Designing a minibinder for a Bacillaceae RNA 2',3'-cyclic phosphodiesterase

Target phosphodiesterase: MSTQNHFFIAIPLPEYLIEEMSIYLKELKNEFAFTRWVHPEDLHITLAFLGAGNEEKLAEIKDSMTAIAQDASGFSLKMSGLGTFGNPQSPRIFWHGIVESAELNLLRDRVYEACEKIGFDLDRRSFHPHITLARKWQGPAFQQYSALSDQARTDTFKVKEFVLYQTHLHKLPKYEKIGIFPLKQE

Starting binder: MRAAIRRLYRRFIAKLDRSIEESRAEGDGENVQDLRLLKDMVREAFEDDNDEYFFDLYRTYLRNLQ

Co-folded model of the target and the binder:
């Protein structure tokens, strides 16, 4: 087993939505020829990729995330639209979008600032919140599957927590919650 | 005696580095993280002379990442 472990911070989906997404992903698999589908229990909205971490930095992360969570109220997100990243005719990533949320952006900004202060080297690209569903198209040119609006979900769900995940490449599902940070419930 | 495995190791690391770069360019941050973790595991397996595990990692890459 590797002695090096990698981590990220993300918003998990609520359990009832995970169950609904399990059925949804099966339906999407029948329509779209992506080669790697995300396990329903691994679905999430990433806030920050941390990479490798040691016990001391992880303890600092857990303390900082707890403090951030205690100062943030729960908020709602709405799913909006299906999309892709990469080559439009052979996309790399297939994802479900999230309606813009000032609360989500603020939470991510606070998480980013705290992680950088602790010493993590984070990606500076703009925040584009989404739920990755699948990777690597292997069908005919993707444009013939462009009826994405008919397949998109519009669920609203409450964000009650965010999580520090550890990745285990040999497991399915592969992401373990090693820190859970409940938001303030008012 | 381990020259063949060392050559495969060098090729595997190079292939992982290219995959990481491609994933980063396409905005696939999760895949970048997974590939970097795999690279660390491959390096450790090779340095520990754990050939069985090294080949398991290589097969995992070929099956899931090509």
């Amino acid at each position: 087993m590797s002695t090096q472990n990698h981590f990220f911070i993300a918003i998990p989906l609520p359990e009832y939505l995970i169950e609904e997404m399990s059925i949804y992903l099966k339906e999407l698999k029948n329509e779209f020829a992506f080669t790697r589908w995300v396990h329903p229990e691994d679905l999430h909205i990433t806030l920050a990729f941390l990479g490798a971490g040691n016990e001391e930095k992880l303890a600092e992360i857990k303390d900082s995330m707890t403090a951030i969570a205690q100062d943030a109220s729960g908020f709602s997100l709405k799913m909006s639209g299906l999309g892709t990243f990469g080559n439009p005719q052979s996309p790399r990533i297939f994802w479900h979008g999230i309606v813009e949320s000032a609360e989500l952006n603020l939470l991510r900004d606070r998480v980013y600032e705290a992680c950088e202060k602790i010493g993590f080297d984070l990606d500076r690209r703009s925040f584009h919140p989404h739920i990755t569903l699948a990777r690597k198209w292997q069908g005919p040119a993707f444009q013939q599957y462009s009826a994405l609006s008919d397949q998109a979900r519009t669920d609203t769900f409450k964000v009650k927590e965010f999580v520090l995940y550890q990745t285990h490449l040999h497991k399915l599902p592969k992401y373990e919650k090693i820190g859970i940070f409940p938001l303030k419930q008012e | 005696m381990r020259a063949a495995i060392r050559r495969l190791y060098r090729r595997f690391i190079a292939k992982l580095d290219r995959s990481i770069e491609e994933s980063r360019a396409e905005g696939d941050g999760e895949n970048v993280q997974d590939l970097r973790l795999l690279k660390d595991m491959v390096r450790e397996a090779f340095e520990d002379d754990n050939d069985e595990y090294f080949f398991d990692l290589y097969r995992t890459y070929l099956r899931n990442l090509q």

The site combined an aromatic and polar strand surface (target H6, H44, T46, F49), basic residues (R92, R135, K174) and a loop bearing L169 and H170. The 66-residue binder met it mainly through helix 2 and the preceding loop, with helices 1 and 3 assisting. All structures and binding effects were computed, not measured.

Variant 1. Owing to E26N, L38K, E44Y and Y53F together, the complex was predicted to weaken greatly. Binder E26 had formed a salt bridge with target R92, L38 had touched target L169, E44 had hydrogen-bonded to target S2 and T3, and Y53 to target H170. No reliable binding arrangement emerged, and no single substitution could be blamed.

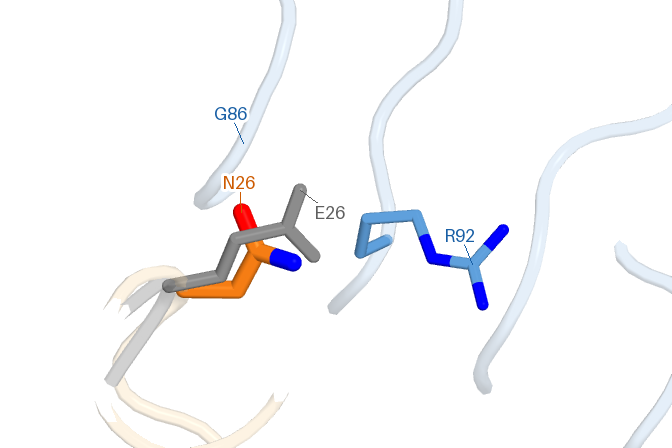
E26N near target G86 and R92, with the old side chain gray, the new one orange and target residues blue. Dashes in these pictures mark polar contacts in a single prediction; only those that persist from model to model count as bonds in the text.

Variant 2. Incorporating R36Y in binder helix 2 left predicted affinity about the same. Arginine and tyrosine both merely grazed target H6, suggesting a peripheral position. Binder E44 lost its hydrogen bond to target S2 without evident cost.

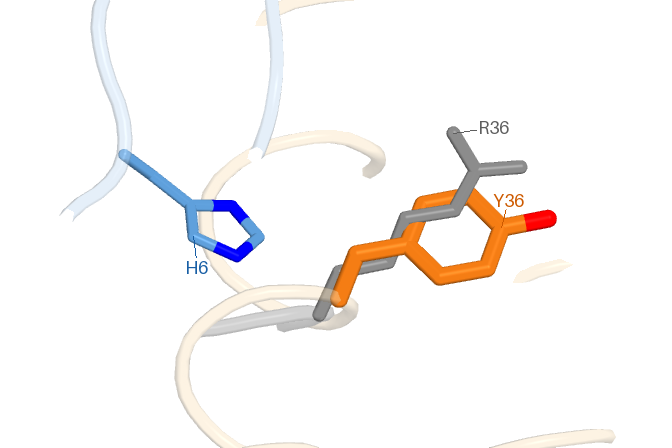
R36Y beside target H6.

Variant 3. With D28E and L37S in place, predicted binding fell steeply. Binder loop residue D28 had paired with target R92 and R135, while L37 had rested against target H6, T167 and L169. The variant could not be placed with confidence. Lengthening the acid or shrinking the hydrophobic side chain might each have contributed.

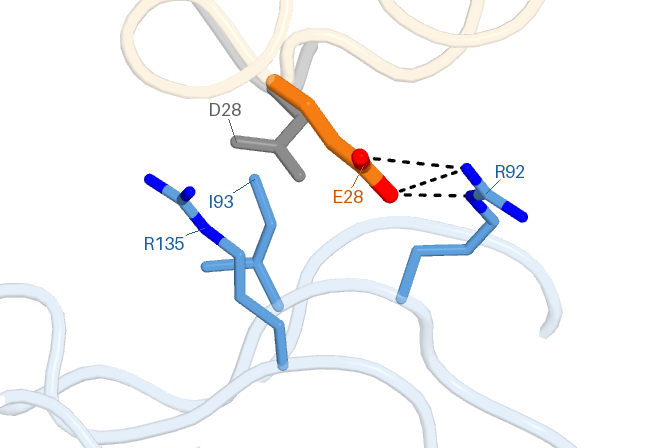
D28E near target R92, I93 and R135.

Variant 4. Following L37M, the modelled complex was less stable. Methionine touched the same target H6, T167 and L169, but binder L38 lost contact with target L169. Branched leucine probably fitted this surface better than a longer, more flexible chain.

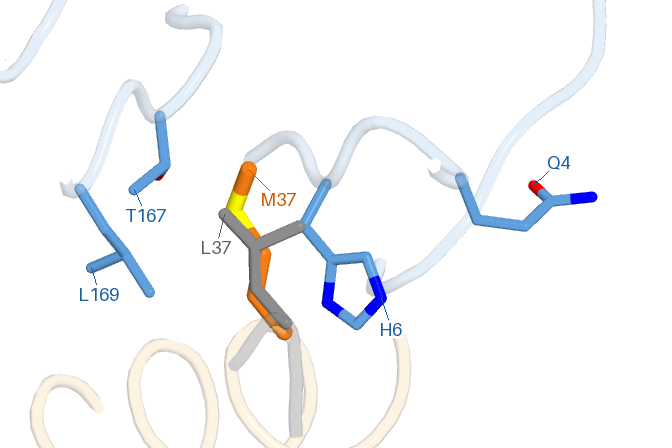
L37M among target Q4, H6, T167 and L169.

Variant 5. The prediction for E30Q, in helix 2, was a gain in affinity. Glutamate had hydrogen-bonded to target H44 and T46 and formed a salt bridge with R135. Glutamine gave up the T46 and R135 links, kept H44 and F49, and added packing against target F8 and Y175. Both it and binder D34 now hydrogen-bonded to Y175. A neutral amide apparently suited these aromatic surroundings better than a charge, and E30Q was carried forward.

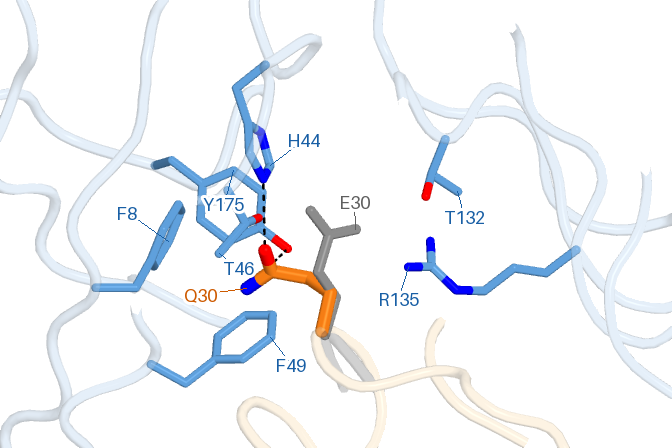
E30Q among target F8, H44, T46, F49, R135 and Y175.

Variant 6. Owing to D28E, L38F, M41Q and L65F, the complex was expected to weaken severely. Binder D28 had paired with target R135, M41 had touched target Q4, and both leucines had met target L169. Two phenylalanines might have crowded L169, but without a dependable model of the complex the cause remained open.

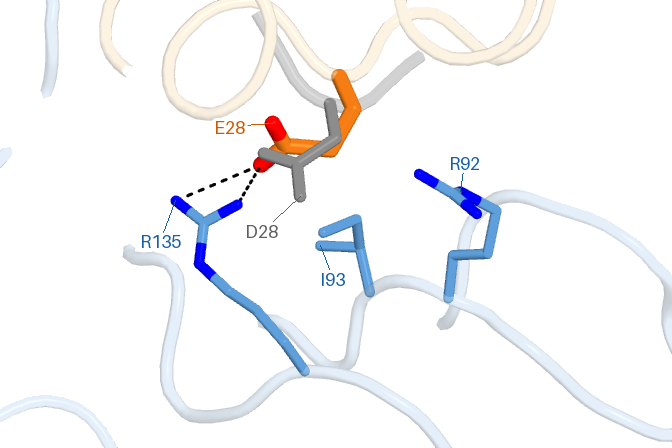
D28E beside target R92, I93 and R135.

Variant 7. Incorporating G29H and T60I raised predicted affinity. At the start of helix 2, glycine had scarcely reached target F49, whereas histidine lay against F49 and R125 and hydrogen-bonded to R125. In helix 3, isoleucine replaced threonine's hydrogen bond to target H170 with packing. Filling the space beside F49 was a plausible benefit, although neither substitution was tested alone. Both were retained.

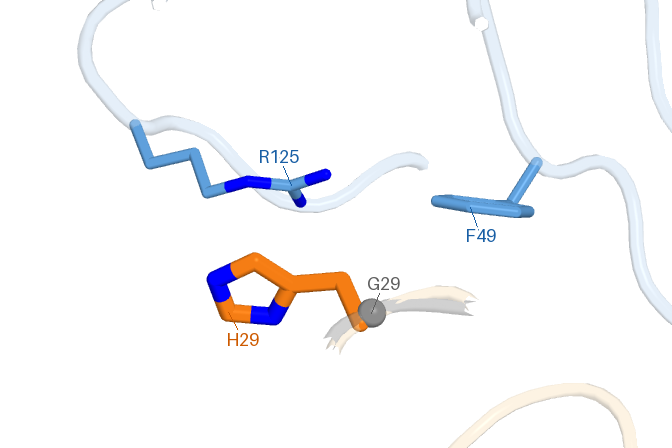
G29H beside target F49 and R125.

Variant 8. With L62E in place, predicted binding stayed about level. Neither side chain at this helix 3 position made lasting contact with the target, which probably explained the tolerance for a new charge. The best design so far was unchanged.

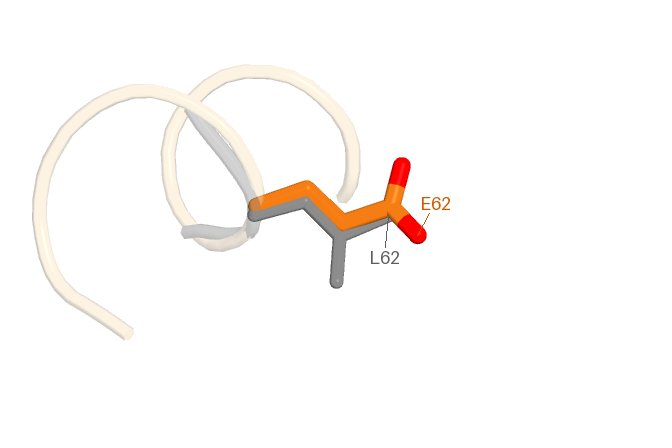
L62E, with no target residue close enough to be drawn.

Variant 9. Following R63E, the modelled complex was about equally stable. Both residues only brushed target R36, so the charge reversal created no salt bridge there. Binder D56 gained a hydrogen bond to target H170, but the substitution was not kept.

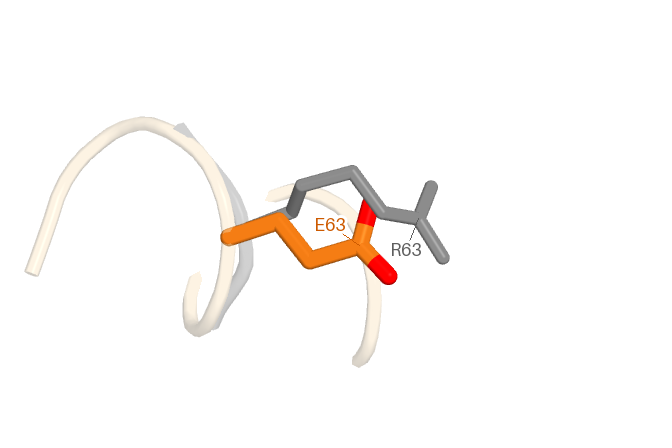
R63E, with no target residue near enough to show.

Variant 10. For S23N, Q33E, D34E and Y53A together, the forecast was stronger binding. Binder N23 hydrogen-bonded to and lay against target R92, which serine had hardly reached, and position 33 stayed against target F49. E34 preserved aspartate's salt bridge to target K174 and hydrogen bond to Y175, while its longer chain extended packing from L169 to T167, K174 and Y175. Alanine gave up tyrosine's contacts with target S2 and H170, and binder Q30 gained a hydrogen bond to target T46. The closer fit at 23 and 34 may have helped, but credit could not be divided. This became the best design so far.

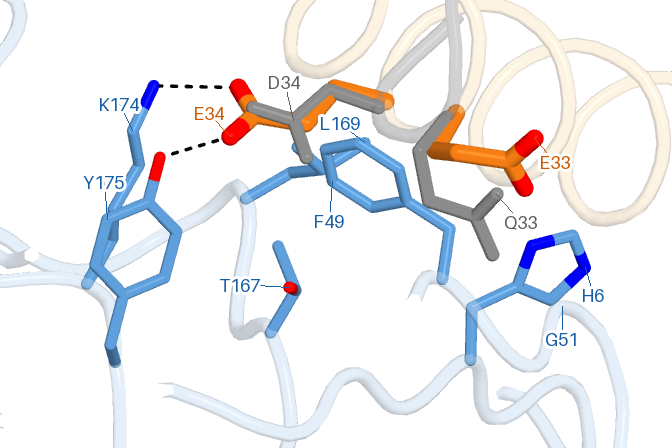
D34E and Q33E near target F49, T167, L169, K174 and Y175.

Variant 11. Owing to N23Q and R36N, the complex was predicted to change little in strength. Glutamine reproduced asparagine's hydrogen bond and packing with target R92, and binder position 36 still only grazed target H6. Either amide appeared adequate at 23, and neither substitution was adopted.

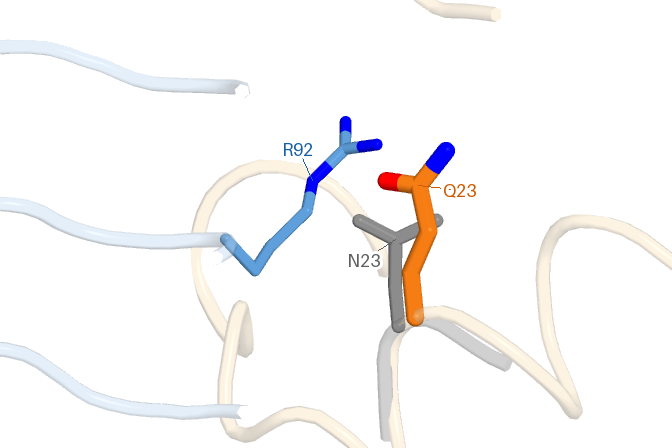
N23Q beside target R92.

Variant 12. Incorporating E26Q and A53I did not appreciably alter predicted affinity. Binder Q26 lost the salt bridge to target R92 but remained against it and formed a backbone hydrogen bond with target G86. Binder D28 took up a salt bridge with R92, perhaps compensating, while I53 barely reached target M1. The pair was set aside.

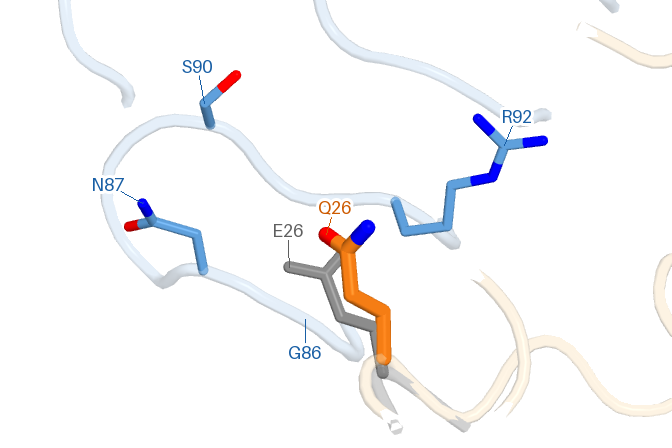
E26Q near target G86, N87, S90 and R92.

Variant 13. With E26Q, E33Q, M41K and L57F in place, predicted binding fell. Position 26 again lost its salt bridge, position 33 stayed on target F49, and F57 made no lasting target contact. Lysine at 41 traded methionine's packing on target S2 and Q4 for contact with T3 and a hydrogen bond to the Q4 backbone. Binder L37 also lost target Q4 and N5. Since E26Q had been tolerated in variant 12, disturbed packing near the target's N-terminus was a possible, unproven cause.

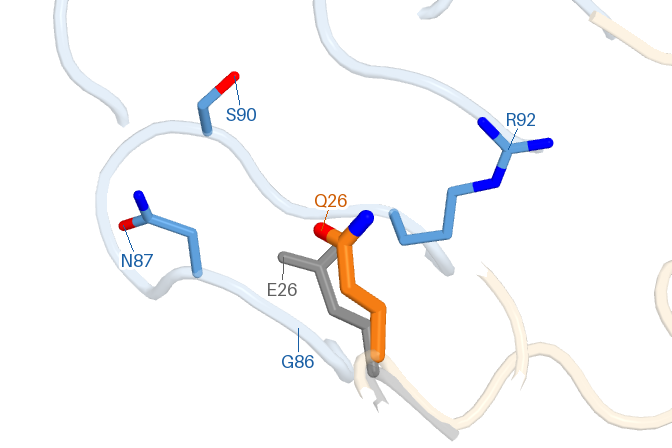
E26Q with target G86, N87, S90 and R92.

Variant 14. Following Q30L, E34A, M41I and I60P, the complex was predicted to be far less stable, and no trustworthy binding position was found. Leucine and alanine side chains could not supply the bonds from binder Q30 to target H44 and T46, or from E34 to target K174 and Y175. Binder M41 had touched target S2 and Q4, and I60 target L169 and H170; proline could also have distorted helix 3. These effects could not be separated.

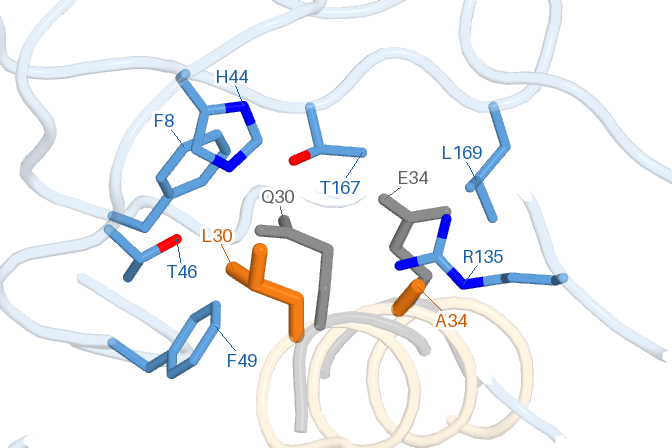
E34A and Q30L laid onto the earlier design's pose, near target F8, H44, T46, F49, T167 and L169.

Variant 15. The expectation for E34F was a loss in affinity. Phenylalanine still touched target L169 and K174, but lost the K174 salt bridge, the Y175 hydrogen bond and packing on T167 and Y175. This position evidently benefited more from an acid than from hydrophobic bulk.

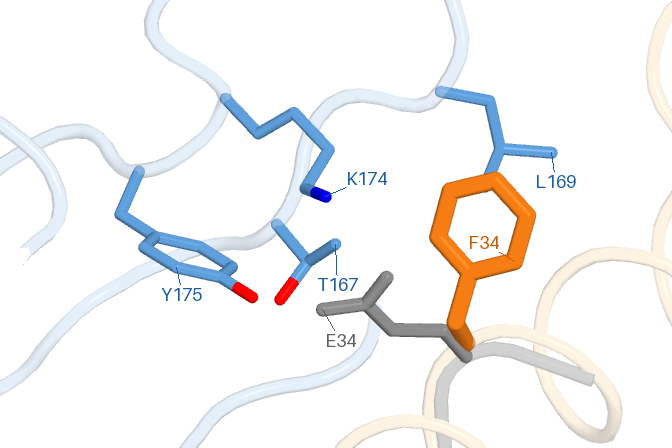
E34F among target T167, L169, K174 and Y175.

Variant 16. Owing to D28E and L37T, the modelled complex weakened sharply. Binder E28 kept the salt bridge to target R135 but lost packing on R92. Threonine hydrogen-bonded to target H6 and still touched L169, yet lost leucine's contacts with Q4, N5 and T167. Binder E44 also lost hydrogen bonds to target S2 and T3. Reduced packing at 37 was a likely contributor, though D28E was never tested alone.

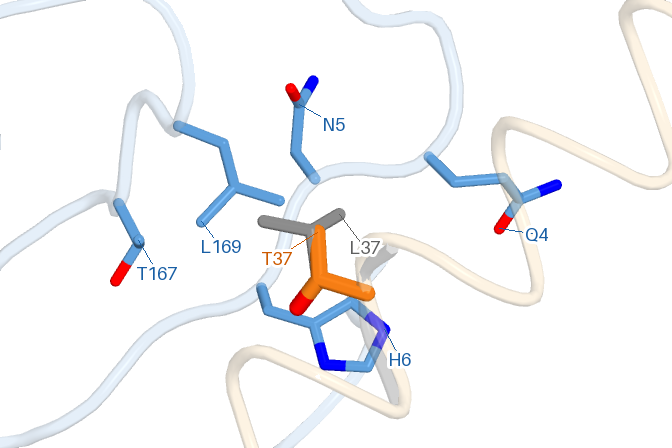
L37T among target Q4, N5, H6, T167 and L169.

The best design overall was variant 10, carrying S23N, G29H, E30Q, Q33E, D34E, Y53A and T60I. It had a confidently modelled interface and was predicted to bind far better than the starting design.

Final binder: MRAAIRRLYRRFIAKLDRSIEENRAEGDHQNVEELRLLKDMVREAFEDDNDEAFFDLYRIYLRNLQ

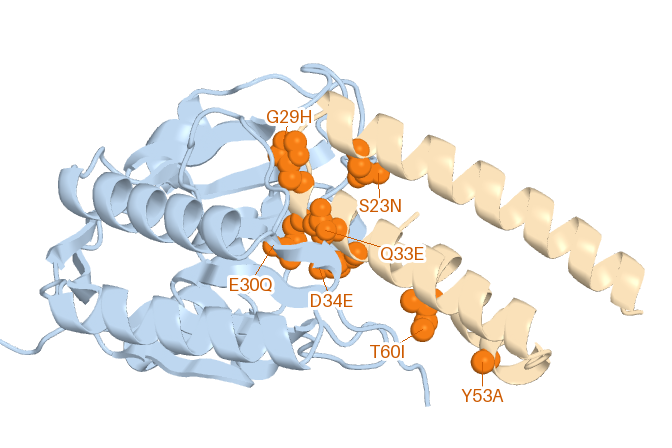
The final complex, with the target pale blue, the binder pale orange and side chains that differ from the start as orange spheres.

The predictions favored an interface centered on binder helix 2. The clearest preferences were neutral glutamine at 30, facing target F8, H44, T46 and F49; an acid at 34, facing target K174 and Y175; and leucine at 37, against target H6, T167 and L169. With less direct evidence, they favored an amide at 23 beside target R92, aspartate at 28 beside target R135, and histidine at 29 against target F49 and R125. The best design also held L38, I60 and L65 around target L169, with M41 and E44 along the target's N-terminus. Binder positions 36, 62 and 63 tolerated the changes tried. The predictions argued against phenylalanine at 34 and methionine at 37 and, from combined substitutions only, against small polar residues at 37, glutamate at 28 and replacing M41.